# Side-chain swaps in a minibinder against a RES domain-containing protein

The target is a RES domain-containing protein from a Bacteroidota bacterium.

Target sequence: MFLYRIAQCKFLKDLSGYGAEKFGGRWNTKGVPAIYFSSSLSLSTLELLVNSTENSLIKDICYIKIEIPDNYKLKIFEKKELPNTWNQYPYSTETVEAGTKILNDKKYGGLKIPSAVLPIESYPEEFNIILNPLYEEFKHVKIYTSDKYNPDKRLI

Starting binder sequence: QIDFAELTKAFMYNAGFPDGDPVEAGADFLREMREEGASEEEIEEFLSYFSESELEKMEEYLEENQ

Computed backbone of the complex, before any changes:
């Protein structure tokens, strides 16, 4: 399956998960490396817009499209497994703990979850995937395409 | 041993996705930069990613959380 991420072009191919390890996120605690991907470039663009500072959107950004094997080990969250606060802003410790538990579990290479920027009814057709870069099979992840990304100026 | 220029870029990479408030997270990182001895150049580079209104909110957050 193909997954998408937007980043500054200098960091585009950095798949270490260091940013999420340092700063944390909705689904990972500080100290746990993670890489956040979306099911489409359009969803990645929405995530960029809601999470970026106003000036960062005009700096040299790129997208990557990666491929993961169809048999990649993912914890797929069902809607009923989500805490009621799963899309809360700011995010709650409940999703941080739930995601961190999966990322620390060696039988999984990551998790599949809905995006907090979309209605839950869009899941599972639209989703985010968080990959553990320390997972043994992560070395088989391939960058399929990467290129410069200039979002339509009406979006900024 | 801290490379704040690389951390600034990792912050902007992470801020585009983890669904946190980038102003609040940025304020916490700015506090860390100052405590760990980041240069004025490194701090100015980091702050250049924020608008004037975002910088005002960052100051307010730091005052409330000191």
């Amino acid at each position: 399956m193909f997954l998408y991420r937007i980043a500054q072009c200098k960091f585009l191919k950095d798949l270490s998960g260091y940013g999420a390890e340092k700063f944390g996120g909705r689904w990972n605690t500080k100290g746990v490396p993670a890489i956040y991907f979306s099911s489409s470039l359009s969803l990645s663009t929405l995530e960029l817009l809601v999470n970026s500072t106003e000036n960062s959107l005009i700096k040299d950004i790129c997208y990557i499209k990666i491929e993961i094997p169809d048999n990649y080990k993912l914890k797929i969250f069902e809607k009923k497994e989500l805490p009621n606060t799963w899309n809360q802003y700011p995010y709650s410790t409940e999703t941080v703990e739930a995601g961190t538990k999966i990322l620390n579990d060696k039988k999984y290479g990551g998790l599949k979850i809905p995006s907090a920027v979309l209605p839950i009814e869009s899941y599972p057709e639209e989703f985010n995937i968080i990959l553990n870069p320390l997972y043994e099979e992560f070395k088989h992840v391939k960058i399929y395409t990467s290129d410069k990304y200039n979002p339509d100026k009406r979006l900024i | 041993q801290i490379d704040f220029a690389e951390l600034t870029k990792a912050f902007m990479y992470n801020a585009g996705f983890p669904d946190g408030d980038p102003v609040e997270a940025g304020a916490d990182f700015l506090r860390e930069m100052r405590e760990e001895g980041a240069s004025e150049e490194e701090i100015e580079e980091f702050l250049s990613y924020f608008s004037e209104s975002e910088l005002e909110k960052m100051e307010e957050y730091l005052e409330e959380n000191q």

All structures and binding effects described here are computed, and confirming them would take experiments.

## Round 1

Glutamate in place of both Lys9 and Tyr13, in the binder's first helix, comes out ahead of the starting design in the prediction. Lys9 sits near the like charge of target Lys10, whereas Glu9 forms a salt bridge with it. Glu13 trades the tyrosine's packing against target Arg5 and Ala7 for a salt bridge to that arginine. Better charge matching probably outweighs a lost bridge between binder Glu32 and target Lys22. Both swaps enter the baseline, the best design so far.

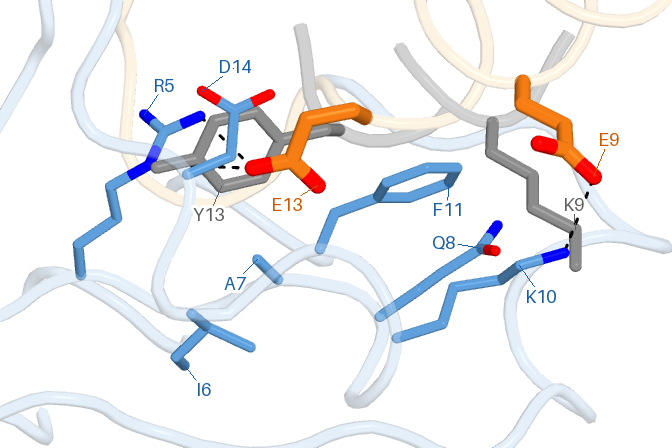
Glutamate in place of Lys9 and Tyr13, with old side chains gray, new ones orange and target residues, including Arg5, Lys10 and Phe11, blue. Throughout, dashed lines are the polar contacts of just the one model drawn; some don't hold up in repeat predictions, and the text doesn't count them.

## Round 2

Valine in place of binder Phe11 ranks worse than the baseline and is dropped. The phenylalanine, on the first helix, rests against target Phe23, while the valine variant cannot be placed reliably on the target. A small, branched side chain may be unable to replace the contact between two aromatic rings.

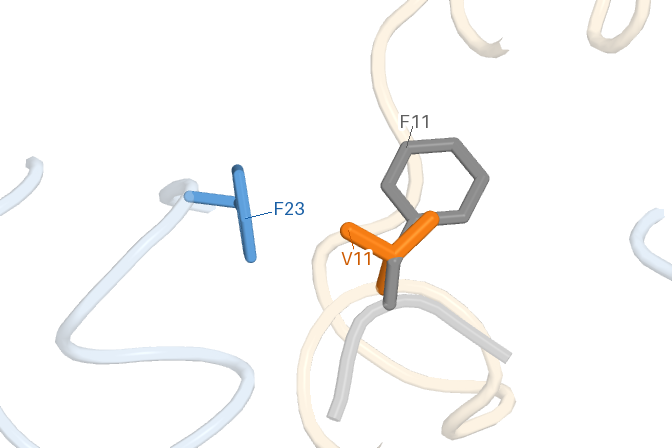
Valine in place of binder Phe11, with target Phe23.

## Round 3

Phenylalanine in place of Leu7, glutamine in place of Ala10 and leucine in place of Ala15 give a predicted loss. In the baseline's first helix, Leu7 and Ala10 lie against target Tyr18, and Ala15 has no steady partner. Larger side chains may crowd this face, but the variant's position is too uncertain to tell. The baseline stands.

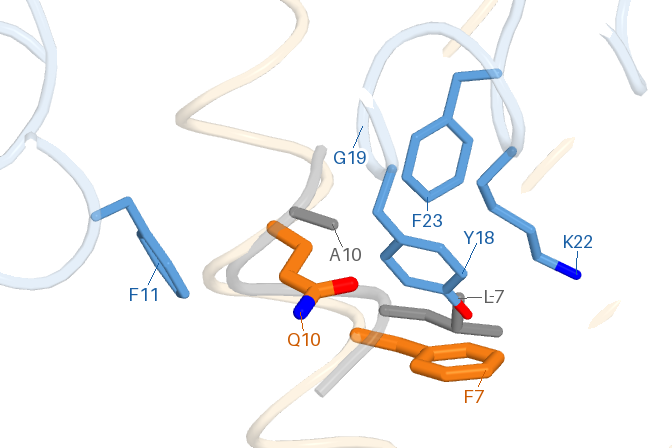
Phenylalanine in place of Leu7 and glutamine in place of Ala10, with target Tyr18, Lys22 and Phe23.

## Round 4

With tyrosine in place of binder Ala15, the design ranks about level with the baseline. Unlike alanine, the tyrosine reaches target Ala7, Gln8 and Leu48, and hydrogen-bonds to the Gln8 backbone. These added contacts do not explain the flat result, and the swap is not kept.

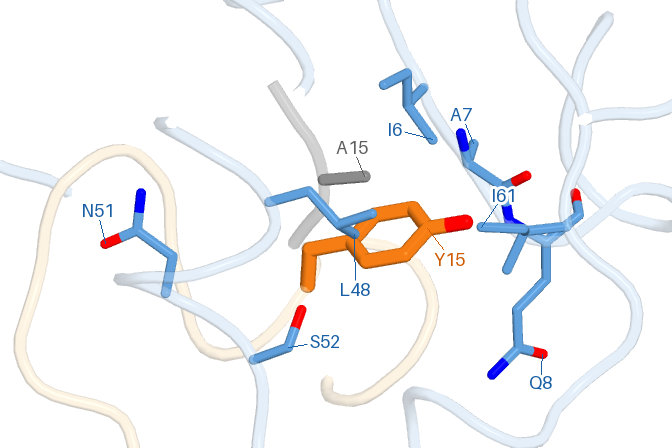
Tyrosine in place of Ala15, with target Ala7, Gln8 and Leu48.

## Round 5

Proline in place of binder Phe11 scores below the baseline and is set aside. The ring that meets target Phe23 is again removed, and no dependable binding arrangement emerges. Proline also lacks the backbone NH that a helix needs, although the missing ring is the explanation it shares with valine.

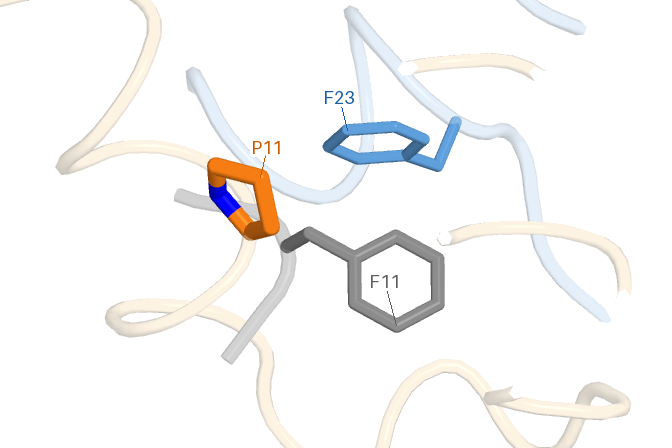
Proline in place of binder Phe11, with target Phe23.

## Round 6

Isoleucine in place of binder Phe11, together with phenylalanine in place of Pro22, ranks far worse. In the baseline, which is retained, these positions meet target Phe23 and Asn51, respectively. The variant has no well-defined placement. Hydrophobicity alone seems insufficient at position 11, but the bulky ring added to the second helix may share the blame.

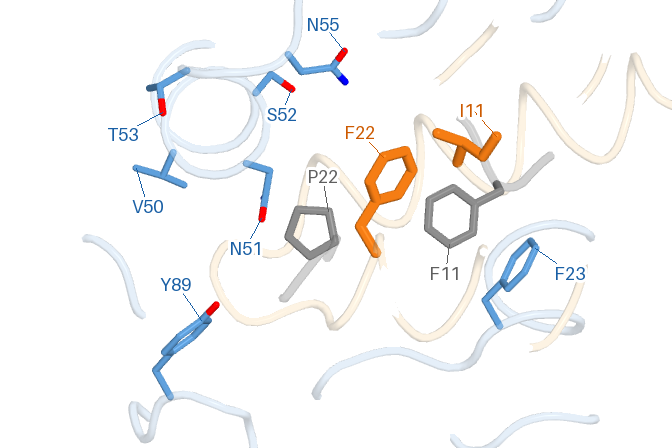
Isoleucine in place of binder Phe11 and phenylalanine in place of Pro22, with target Phe23, Asn51 and Thr53.

## Round 7

The binder receives valine in place of Leu7, proline in place of Glu9 and alanine in place of Glu54, for a large predicted loss. The swaps remove side chains that meet target Tyr18 and Lys22, bridge to target Lys10, and contact target Thr53 and Glu54, respectively. Proline may also distort the first helix. The modelled complex is unreliable, the causes cannot be separated, and no swap is kept.

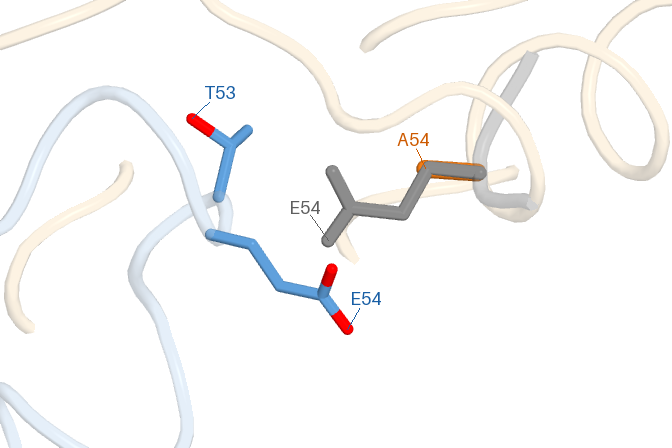
Alanine in place of binder Glu54, overlaid on the earlier design's pose, with target Thr53 and Glu54.

## Round 8

Tryptophan in place of Glu13 and leucine in place of Tyr49 come out far behind in the prediction. Binder Glu13 pairs with target Arg5, while Tyr49, in the third helix, lies against target Ser56 and Lys59. Losing the charge pair or the tyrosine's broad surface could matter, though the variant cannot be positioned well enough to check. The baseline is unchanged.

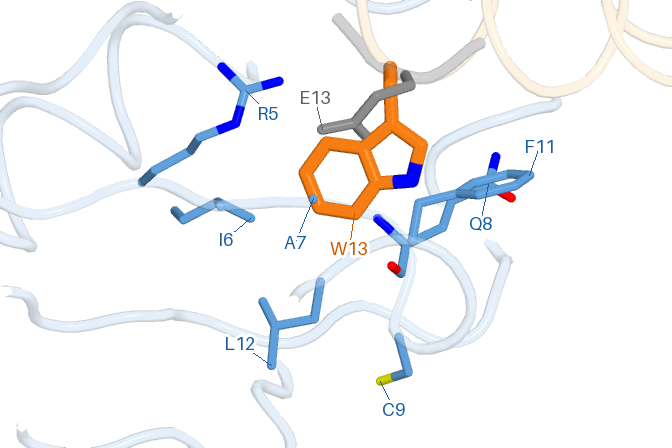
Tryptophan in place of Glu13, overlaid on the earlier design's pose, with target Arg5, Ala7 and Phe11.

## Round 9

Leucine in place of binder Met12 leaves the ranking essentially unchanged. Methionine only grazes target Gln8, Thr53 and Ser56, and leucine is similarly loose beside target Gln8, Phe11 and Ser56. Either hydrophobic side chain appears adequate at this lightly engaged position. Methionine stays.

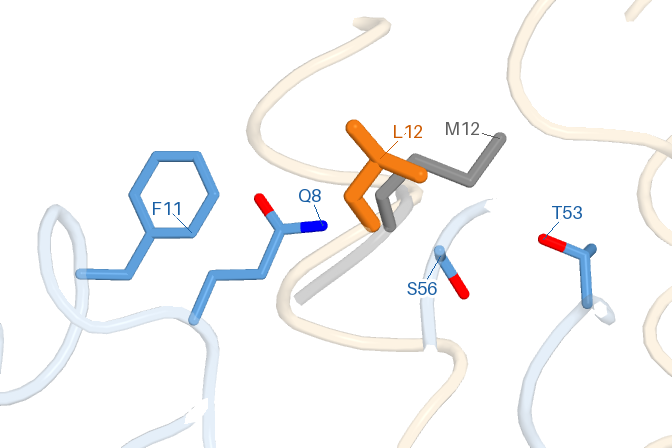
Leucine in place of Met12, with target Gln8, Phe11, Thr53 and Ser56.

## Round 10

Histidine in place of Asn14, methionine in place of Pro18 and isoleucine in place of Pro22 yield a predicted gain and form the new baseline. Binder Asn14 has no steady contact in the preceding baseline, whereas His14 fits against target Gly19, Ala20 and Tyr36 and hydrogen-bonds to the backbone of target Gly24. In the binder's loop, Met18 gives up the proline's contact with target Tyr36 and only skims the surface. Position 22 shifts from target Asn51 to Thr53, and backbone hydrogen bonds to target Asn55 disappear elsewhere. Histidine's polar ring plausibly helps, but its contribution is not isolated.

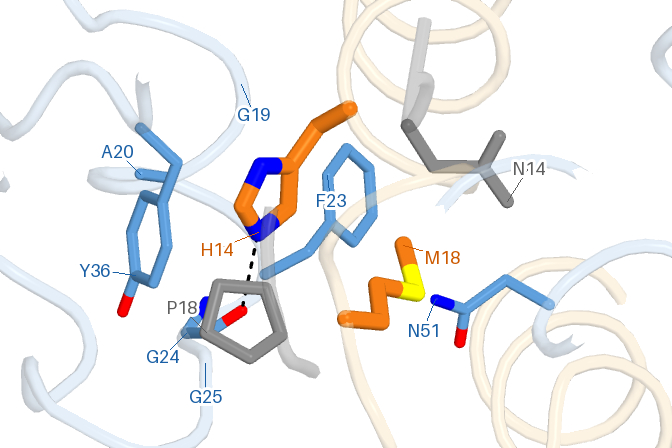
Histidine in place of Asn14 and methionine in place of Pro18, with target Gly19, Ala20, Gly24 and Tyr36.

## Round 11

Tryptophan in place of binder Leu7 ranks worse. Leucine touches both Tyr18 and Lys22 of the target, but tryptophan keeps only the lysine. The rigid indole probably fits this spot less well, and contacts gained elsewhere do not compensate. Leucine is retained.

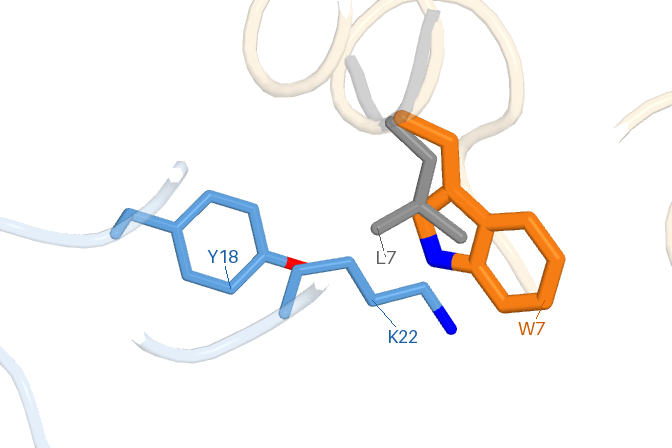
Tryptophan in place of Leu7, with target Tyr18 and Lys22.

## Round 12

With serine in place of Phe17, the binder scores above the baseline and replaces it. The phenylalanine, in the loop after the first helix, leans on target Arg5 and Tyr36. Serine keeps the tyrosine contact and hydrogen-bonds to the arginine, which also gains a bond to the backbone of binder Glu13. A small hydroxyl group seems to suit this charged neighbour better than a nonpolar ring.

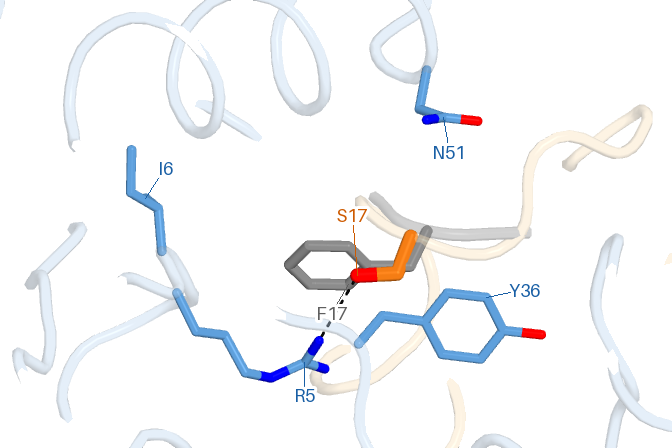
Serine in place of Phe17, with target Arg5 and Tyr36.

## Round 13

Tyrosine in place of Glu9 and threonine in place of Met12 produce a large predicted loss, and neither is kept. Both original binder residues contact target Phe11. Tyr9 preserves that contact and hydrogen-bonds to target Asp14, while Thr12 exchanges it for a hydrogen bond to target Gln8. The new bonds may not repay the lost hydrophobic packing, the removal of negative charge near target Lys10, or threonine's poorer fit to a helix.

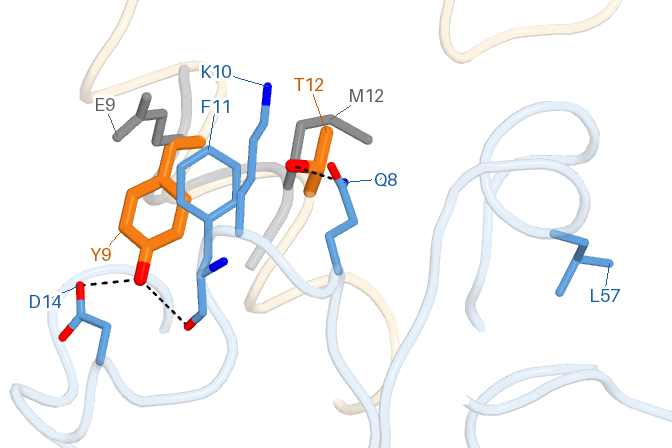
Tyrosine in place of Glu9 and threonine in place of Met12, with target Gln8, Lys10, Phe11 and Asp14.

## Round 14

Glycine in place of Ala10 and leucine in place of Gly20 come out ahead in the prediction, and both are carried forward. Binder position 10 loosens its contact with target Tyr18, which gains a hydrogen bond from binder Glu6. In the loop, Leu20 settles against target Tyr91, which glycine only brushes. This hydrophobic contact is a plausible source of the gain, although neither swap is tested alone.

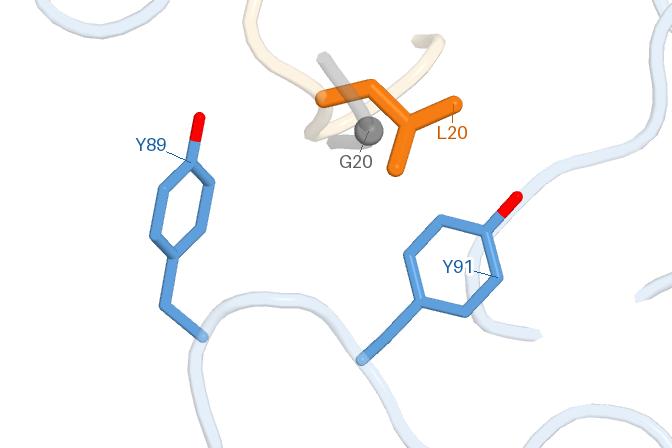
Leucine in place of Gly20, with target Tyr89 and Tyr91.

## Round 15

Isoleucine in place of both Glu6 and Phe11 of the binder scores far below the baseline and is discarded. Isoleucine can supply neither the glutamate's hydrogen bond to target Tyr18 nor an aromatic partner for target Phe23. The variant's placement is uncertain, as with every earlier replacement of binder Phe11, which suggests that the ring matters without ruling out a role for Glu6.

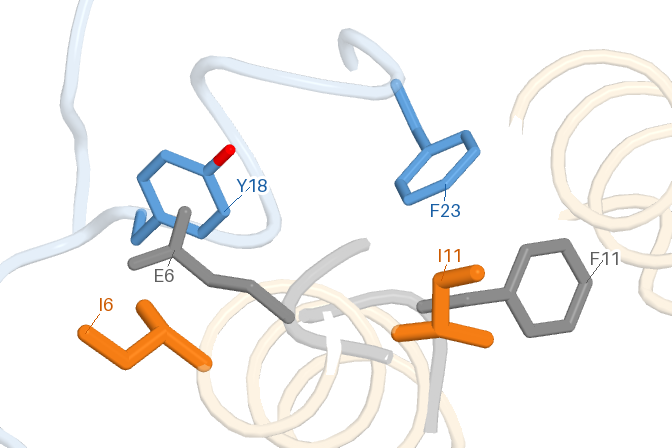
Isoleucine in place of binder Glu6 and Phe11, with target Tyr18 and Phe23.

## Round 16

In the binder's fourth helix, histidine in place of Ser53 and asparagine in place of Glu54 rank worse, so the baseline holds. His53 loses the serine's hydrogen bond to target Glu54. Asn54 keeps a hydrogen bond to target Ser56 but loses the one to target Thr53. The thinner polar network probably costs more than is saved by removing a negative charge near the target's glutamate.

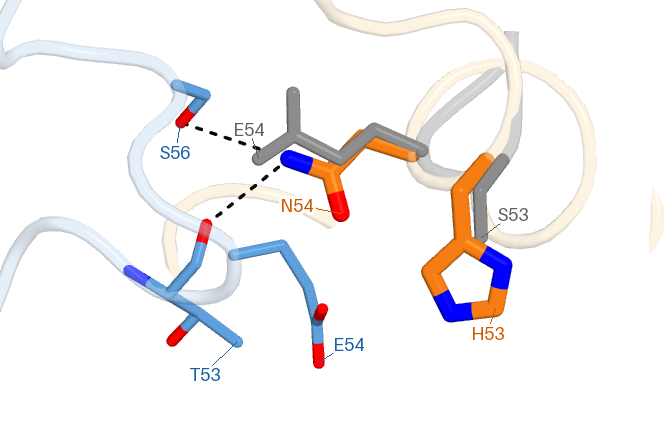
Histidine in place of Ser53 and asparagine in place of binder Glu54, with target Thr53, Glu54 and Ser56.

## The final design

The best design is the one from round 14, which combines the swaps of rounds 1, 10, 12 and 14. It ranks far better than the start, and its interface is predicted with confidence.

Final binder sequence: QIDFAELTEGFMEHAGSMDLDIVEAGADFLREMREEGASEEEIEEFLSYFSESELEKMEEYLEENQ

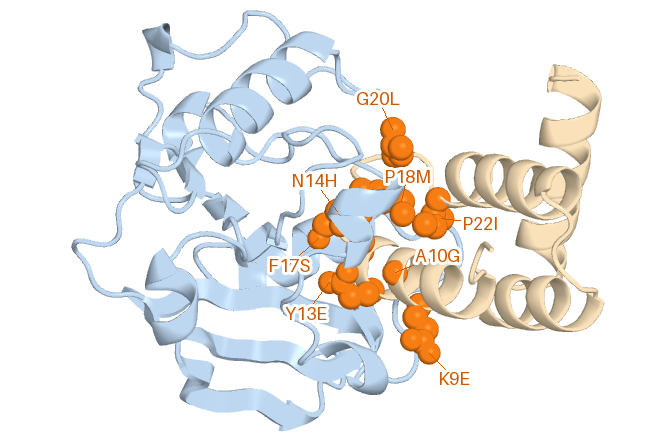
The whole final complex, with the target pale blue, the binder pale orange and side chains that differ from the start as orange spheres.

## What this target wants from a binder

The predictions favor a first helix that matches the target's aromatic residues. The clearest preference is for phenylalanine at binder position 11, facing target Phe23. Leucine at 7 spans target Tyr18 and Lys22, and methionine or leucine serves at 12, near target Phe11.

Around these, the predictions favor complementary polar groups. Glutamates at binder positions 9 and 13 help as a pair, though only Glu13 keeps its salt bridge, to target Arg5, in the final model. Serine at 17, bonded to the same arginine, is the only gain traced to a single swap. Histidine at 14 beside target Tyr36 and leucine at 20 against target Tyr91 belong to favored combinations. Binder Ser53 and Glu54 are preferred together as hydrogen-bond partners for the target's Thr53 to Ser56 loop.

The predictions disfavor variants that lose the ring at binder position 11, put tryptophan at 7, introduce proline into the first helix or replace its glutamates at 6, 9 or 13, although much of this evidence comes from combined swaps. Added contacts alone, as with tyrosine at 15, do not ensure stronger predicted binding.